The target is a toxin from Rhodobacterales: MKDLRLSDRAQSDMAEIWTYSFETFGAVQAERYIRDIHSVFIALCTGSARWHPADDLRQGYRRARVGSHFVFFVETGDAVEVVRVLHQRMDAGRWV

The starting nanobody, numbered sequentially along its chain: QVQLVESGGGLAQAGGSLRLSCAASGRTLIFANMAWFRQPPGKEREFVAAGIGPEDITYYADSVKGRFTISRDNAKNTVYLQMNSLKPEDTAVYYCAAGWSFSVRRASRYDYWGQGTQVTVSS

A model of the two together, with the target as the first chain:
């Protein structure tokens, strides 16, 4: 199992997702959604998650879907590094 | 920026209790692993307890199991350490830490640290 690292920007993305979800749908739904995203982080670290190349954004980048978001990440020898967690409607080229 | 501020330290008698708090500001840390480390006088910093966000899975050093409880209040962005049945050996500066690594017992794997709060347990 590889270790997990979140970039500073990915940490901000997660906090913003929590805030929006909490304000829009309440605590129960927000916690469930956040756990869903975290489960994808775990699955990426175990090698069990499906992902697609995102080399069009930057060579070596990958993306995995969770709900209405994409997790953008790179994989090193010993870690999965989450770069961003962006809503599927966002222009990844502008925000990544 | 994330800032962690510990409070609740002080002087206790052996067998007594203290509750430490660690308030996070600047960013919600609901998804972070939150941990307590301590540095006894003249010793290296050592692991005490960790809570895995968002799963609420907890880990404890063997020396504190059954006596200390880590908990968190995500609405207040705060983590707690309830310390019961205190011993003189628990005397240390206690540090709050936050990070994302699954290596929760390793101090080097935490990204953010508080300044620490002194706990002193007398006989």
């Amino acid at each position: 199992m590889k270790d997990l690292r979140l970039s500073d920007r990915a940490q901000s993305d997660m906090a913003e997702i929590w805030t929006y979800s909490f304000e829009t749908f309440g605590a129960v739904q927000a916690e469930r959604y956040i756990r869903d995203i975290h489960s994808v982080f775990i699955a990426l670290c175990t090698g069990s998650a499906r992902w697609h190349p995102a080399d069009d954004l930057r060579q070596g980048y990958r993306r995995a879907r969770v709900g209405s978001h994409f997790v953008f990440f790179v994989e090193t020898g010993d870690a999965v590094e989450v770069v961003r967690v962006l809503h599927q409607r966002m222009d990844a080229g502008r925000w990544v | 920026q994330v800032q962690l501020v510990e409070s609740g330290g002080g002087l206790a008698q052996a067998g007594g209790s203290l509750r430490l708090s660690c308030a996070a500001s600047g960013r919600t840390l609901i998804f972070a692993n939150m941990a307590w480390f301590r540095q006894p006088p003249g010793k290296e910093r050592e692991f005490v307890a960790a809570g895995i966000g968002p799963e609420d899975i907890t880990y404890y050093a063997d020396s504190v199991k059954g006596r200390f409880t880590i908990s968190r209040d995500n609405a207040k962005n705060t983590v707690y350490l309830q310390m019961n049945s205190l011993k003189p050996e628990d005397t240390a500066v206690y540090y709050c830490a936050a990070g994302w690594s699954f290596s929760v017992r390793r101090a080097s794997r935490y990204d953010y640290w508080g300044q620490g709060t002194q706990v002193t347990v007398s006989s």

The structures and binding effects described here are computed estimates that only experiments could confirm.

## Round 1: P54G

P54G, in the nanobody's CDR2, is expected to hurt binding. The proline lies against the toxin's R35 and H38, and its backbone hydrogen-bonds to R35. Glycine only grazes R35. Losing the ring probably costs both contact surface and loop stiffness, so the starting design stays.

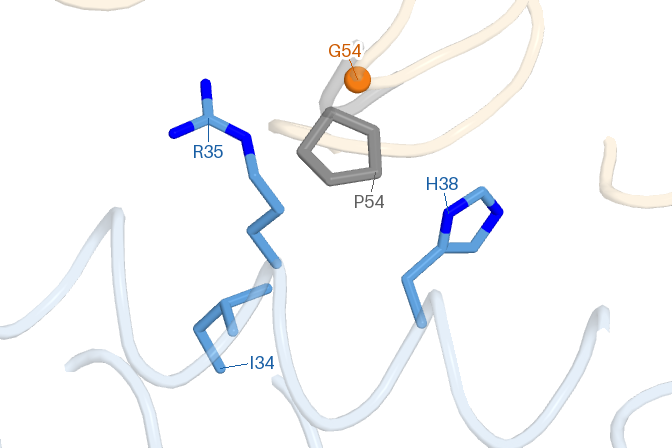
P54G beside the toxin's I34, R35 and H38, with the old side chain in gray, the new one in orange and toxin residues in blue. Dashes in these pictures mark polar contacts in a single prediction; some don't hold up in repeat predictions, and the text doesn't count them.

## Round 2: F31Y and G53D

Combining F31Y in CDR1 with G53D in CDR2 gives a poorer predicted binder. F31 nestles against the toxin's M14, W18 and I34, while the more polar tyrosine shifts toward R35 and H38, keeping I34 and hydrogen-bonding to R35. Position 53 makes no lasting contact either way, and the binder's P54 loses its backbone bond to R35. Either substitution could be responsible, and neither is kept.

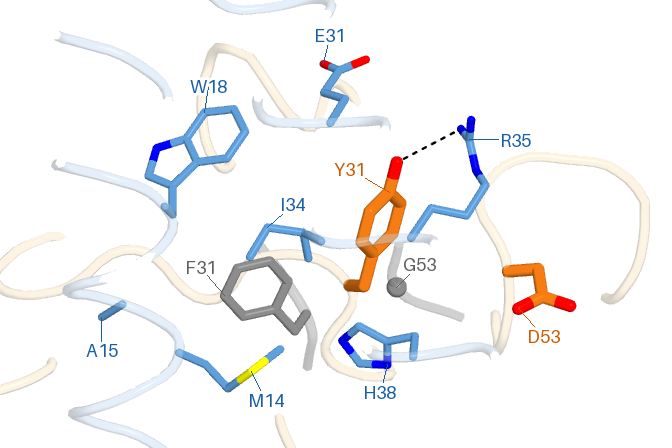
F31Y and G53D, with toxin residues including M14, W18, I34, R35 and H38.

## Round 3: D111F

With D111F in CDR3, the nanobody is expected to be a much weaker binder. Aspartate and phenylalanine both just brush the toxin's Q11, so local contacts explain little. Elsewhere, the binder's R27 loses its salt bridge to the toxin's D8, hinting that the bulky ring disturbs neighboring loops. D111 stays.

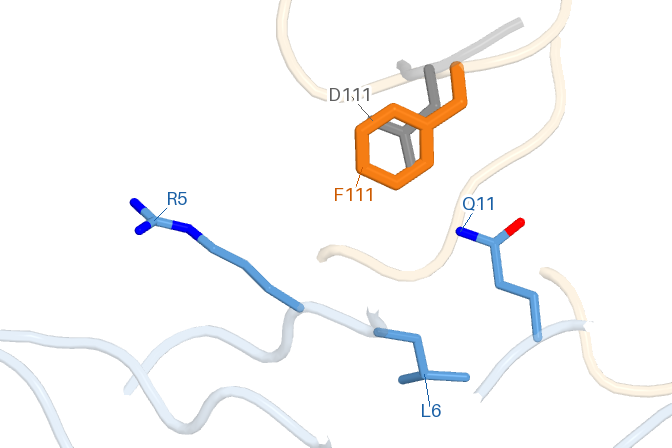
D111F near the toxin's R5, L6 and Q11.

## Round 4: F102L and S103R

Together, the CDR3 substitutions F102L and S103R are predicted to strengthen binding. Leucine keeps the phenylalanine's contacts with a largely hydrophobic toxin patch of M1, L4, I42 and C45. It no longer presses against the toxin's D3 but retains the backbone hydrogen bond to it. Where serine hardly reached D3, the longer arginine hydrogen-bonds to the backbone of M1.

A better fit, the added bond or both could explain the gain. This becomes the best design so far.

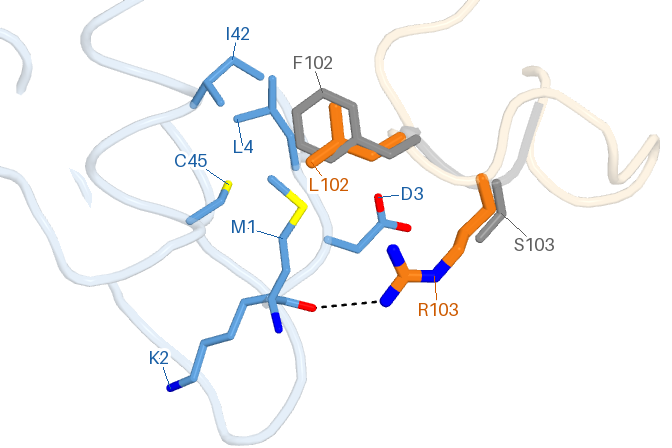
F102L and S103R with the toxin's M1, K2, D3, L4, I42 and C45.

## Round 5: R27Y and L102T

R27Y in CDR1, paired with L102T, is expected to hurt badly. R27 forms the salt bridge to the toxin's D8 and hydrogen-bonds to Q11 and S12, whereas uncharged tyrosine merely skims Q11. The small, polar T102 adds hydrogen bonds to the toxin's K2 backbone and D3 but lets go of L4, I42 and C45. Two anchors seem to weaken at once, and the pair is dropped.

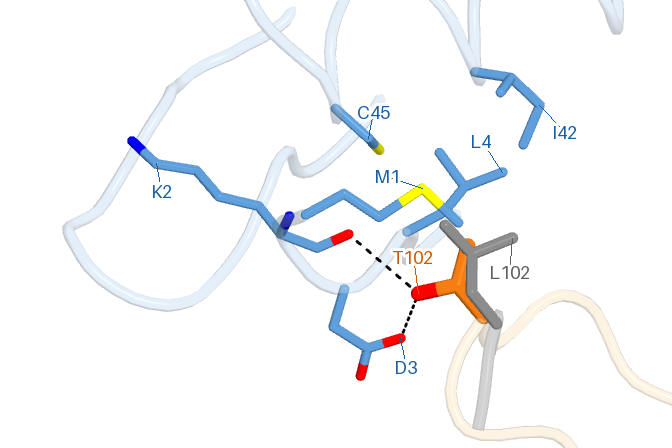
L102T with the toxin's M1, K2, D3, L4, I42 and C45.

## Round 6: T28S and L102Y

Predicted binding is about the same with T28S in CDR1 and L102Y. Serine rests against the toxin's W18 just as threonine does. Tyrosine keeps the toxin's M1, L4 and C45, giving up I42 while gaining a hydrogen bond to H38. That may be an even trade, and the best design so far stands.

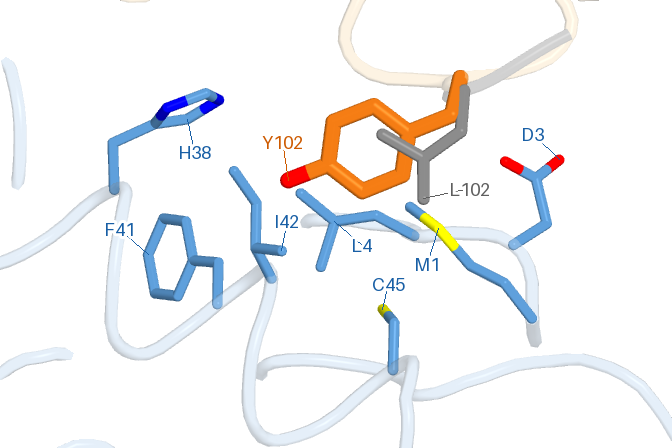
L102Y among toxin residues including M1, L4, H38, I42 and C45.

## Round 7: F31M

F31M makes little difference to predicted binding. In the best design so far, F31 touches the toxin's Q11, M14 and A15. Flexible methionine keeps M14 and reaches I34, H38 and F41 instead. The binder's R27 loses its salt bridge to D8, but its D56 gains one to R35, which may compensate. F31 is retained.

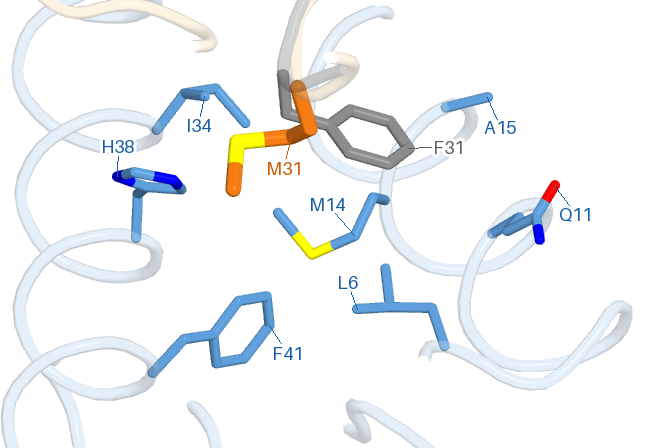
F31M with toxin residues including Q11, M14, A15, I34, H38 and F41.

## Round 8: G53S

G53S yields a better predicted binder. Glycine has no lasting contact with the toxin, and serine only brushes H38, so direct contact hardly explains it. The larger changes are in CDR1: F31 leaves the toxin's M14 and gains R35 and H38, R27 settles closer to S12, and T28 leaves W18.

Serine is less flexible than glycine and may steady CDR2 in a way that reseats the neighboring loop. It joins L102 and R103 in the best design so far.

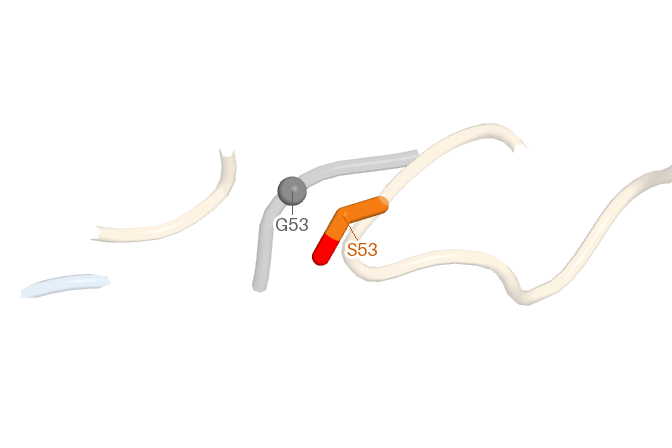
G53S, with no toxin residue close enough to be drawn.

## Round 9: I30S and R109K

The design carrying I30S in CDR1 and R109K in CDR3 is expected to be a far weaker binder. Isoleucine covers the toxin's hydrophobic W18 and I34, and serine holds on to neither. Lysine preserves the arginine's salt bridge to the toxin's D3 and avoids its close approach to the like-charged R5. The binder's R27 also parts from D8. Lost hydrophobic contact is a plausible cause, though this pair cannot isolate it. Both are discarded.

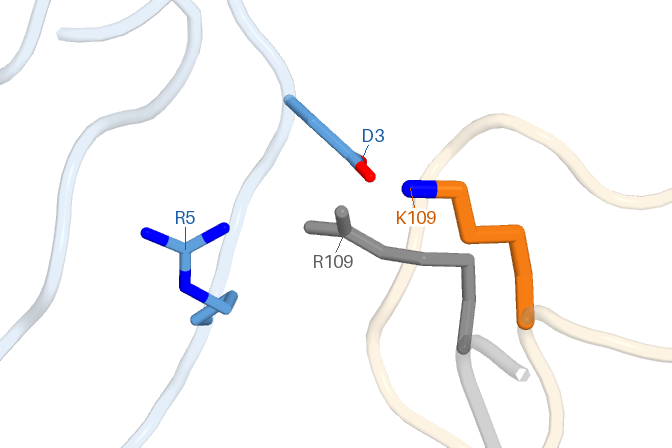
R109K beside the toxin's D3 and R5.

## Round 10: R27S and R103K

R27S with R103K is predicted to weaken binding sharply. Serine is short and uncharged, and the arginine's whole network with the toxin's D8, Q11, S12 and A15 disappears. K103 keeps the positive charge but loses the hydrogen bond to the toxin's M1 backbone and scarcely meets D3. Both arginines stay.

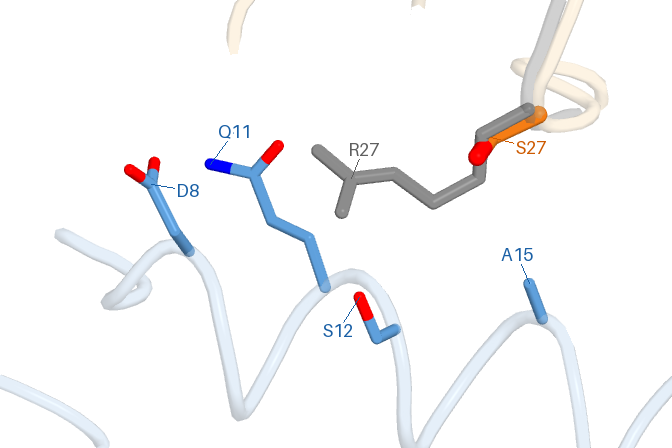
R27S with the toxin's D8, Q11, S12 and A15.

## Round 11: E55V and L102F

Making E55V in CDR2 along with L102F produces a much poorer predicted binder. Position 55 is peripheral, with glutamate grazing the toxin's H38 and valine grazing R35. Phenylalanine recovers its original contacts at position 102, yet the binder's R27 loses its bonds to D8 and Q11. Contacts at the substituted sites do not account for so large a drop, and the pair is set aside.

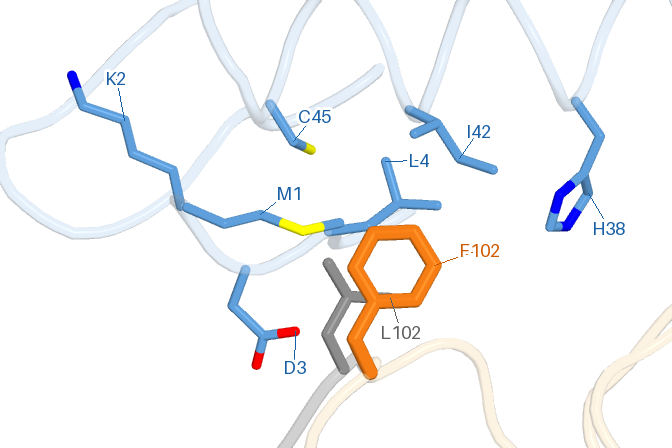
L102F with toxin residues including M1, D3, L4, I42 and C45.

## Round 12: W100L

On its own, W100L in CDR3 is expected to hurt a great deal. Leucine touches the same toxin residues as tryptophan, L6 and Q11, but the binder's R27 loses its bonds to D8 and S12 and its close fit against Q11. The broad indole ring may fill space that keeps the neighboring contacts aligned. W100 stays.

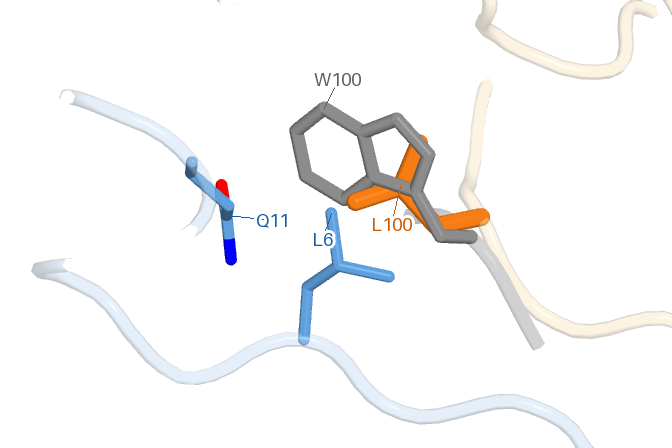
W100L against the toxin's L6 and Q11.

## Round 13: F31Y and R109Y

F31Y and R109Y together are predicted to weaken binding greatly. Of the phenylalanine's toxin partners I34, R35 and H38, Y31 keeps only I34. Y109 has no charge with which to maintain the salt bridge to the toxin's D3. The binder's R27 and R103 also lose their bonds to D8 and M1, so the damage appears widespread. Neither substitution is carried forward.

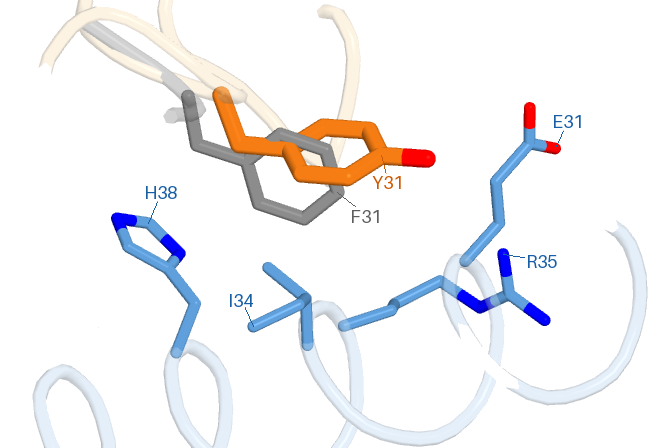
F31Y near the toxin's E31, I34, R35 and H38.

## Round 14: F31V and W100R

With F31V and W100R, the nanobody is expected to be a much weaker binder. The complex cannot be modelled reliably, so the new contacts are unknown. Removing the aromatic rings that meet the toxin's I34, R35 and H38 on one side and L6 and Q11 on the other plausibly takes away too much support. Both rings are kept.

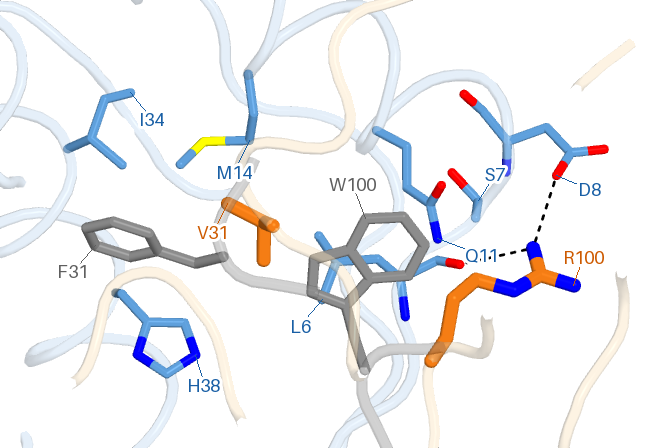
F31V and W100R, with toxin residues including L6, Q11, M14, I34 and H38.

## Round 15: P54Y and W100N

The combination of P54Y and W100N is a poorer predicted binder. Tyrosine extends the proline's contact with the toxin's R35 to E31 and I34 and adds a backbone hydrogen bond to R35. The small, polar N100 keeps L6 but loses Q11, and the binder's F31 moves from I34 and R35 toward L6, Q11 and M14. F31 may be partly filling the tryptophan's space. The pair is not adopted.

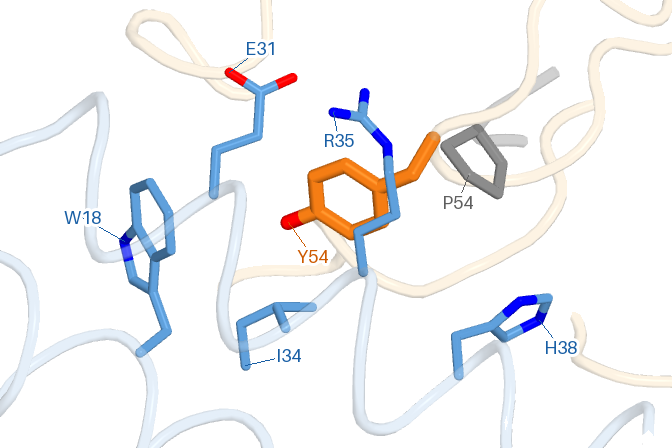
P54Y with the toxin's W18, E31, I34, R35 and H38.

## Round 16: R103I

R103I is expected to hurt binding. Isoleucine still leans on the toxin's D3, but its side chain cannot hydrogen-bond to the M1 backbone. The binder's R27 also loses its bonds to D8 and Q11. This single substitution supports a role for the long, charged arginine, which stays.

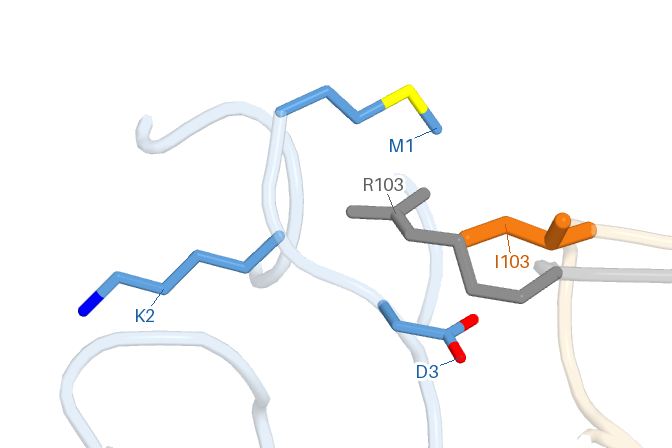
R103I beside the toxin's M1, K2 and D3.

## The resulting design

The best design overall comes from round 8, carries G53S, F102L and S103R, and is a far better predicted binder than the start: QVQLVESGGGLAQAGGSLRLSCAASGRTLIFANMAWFRQPPGKEREFVAAGISPEDITYYADSVKGRFTISRDNAKNTVYLQMNSLKPEDTAVYYCAAGWSLRVRRASRYDYWGQGTQVTVSS

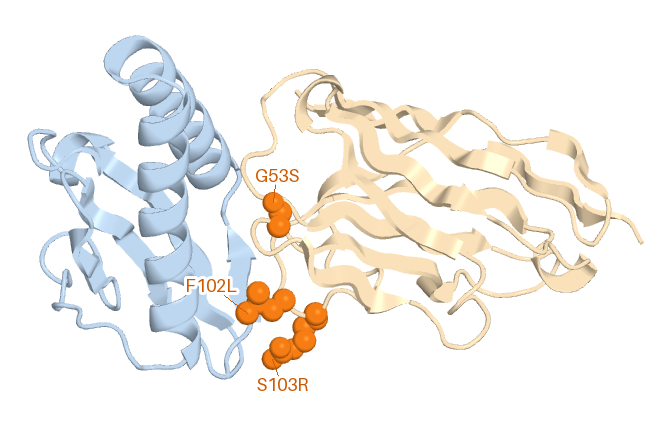
The whole final complex, with the toxin in pale blue, the nanobody in pale orange and side chains that differ from the start as orange spheres.

## What this target wants

The predictions favor positive charge facing two toxin aspartates. The binder's R27 pairs with D8 while bonding to Q11 and S12. Its R109 pairs with D3, supported by S101 and by R103, which also reaches the M1 backbone. The salt bridge to D8 disappears in many poorer predicted binders, even after distant substitutions, although round 7 suggests its loss can be offset.

They also favor hydrophobic side chains on the binder: I30 against the toxin's W18 and I34, phenylalanine or methionine at 31 near I34 and H38, and a large tryptophan at 100 over L6 and Q11. Leucine suits position 102, on the patch of M1, L4, I42 and C45, and tyrosine appears tolerated there. In CDR2, serine at 53 and proline at 54 are each preferred to glycine. The binder's D111 and Y112 complete the hydrogen bonding around the toxin's Q11.

The modelled results argue against shrinking W100, putting a bulky ring at 111 or replacing the interface arginines. Small polar residues at 30 and 102 also look risky, though they were only tested alongside other substitutions.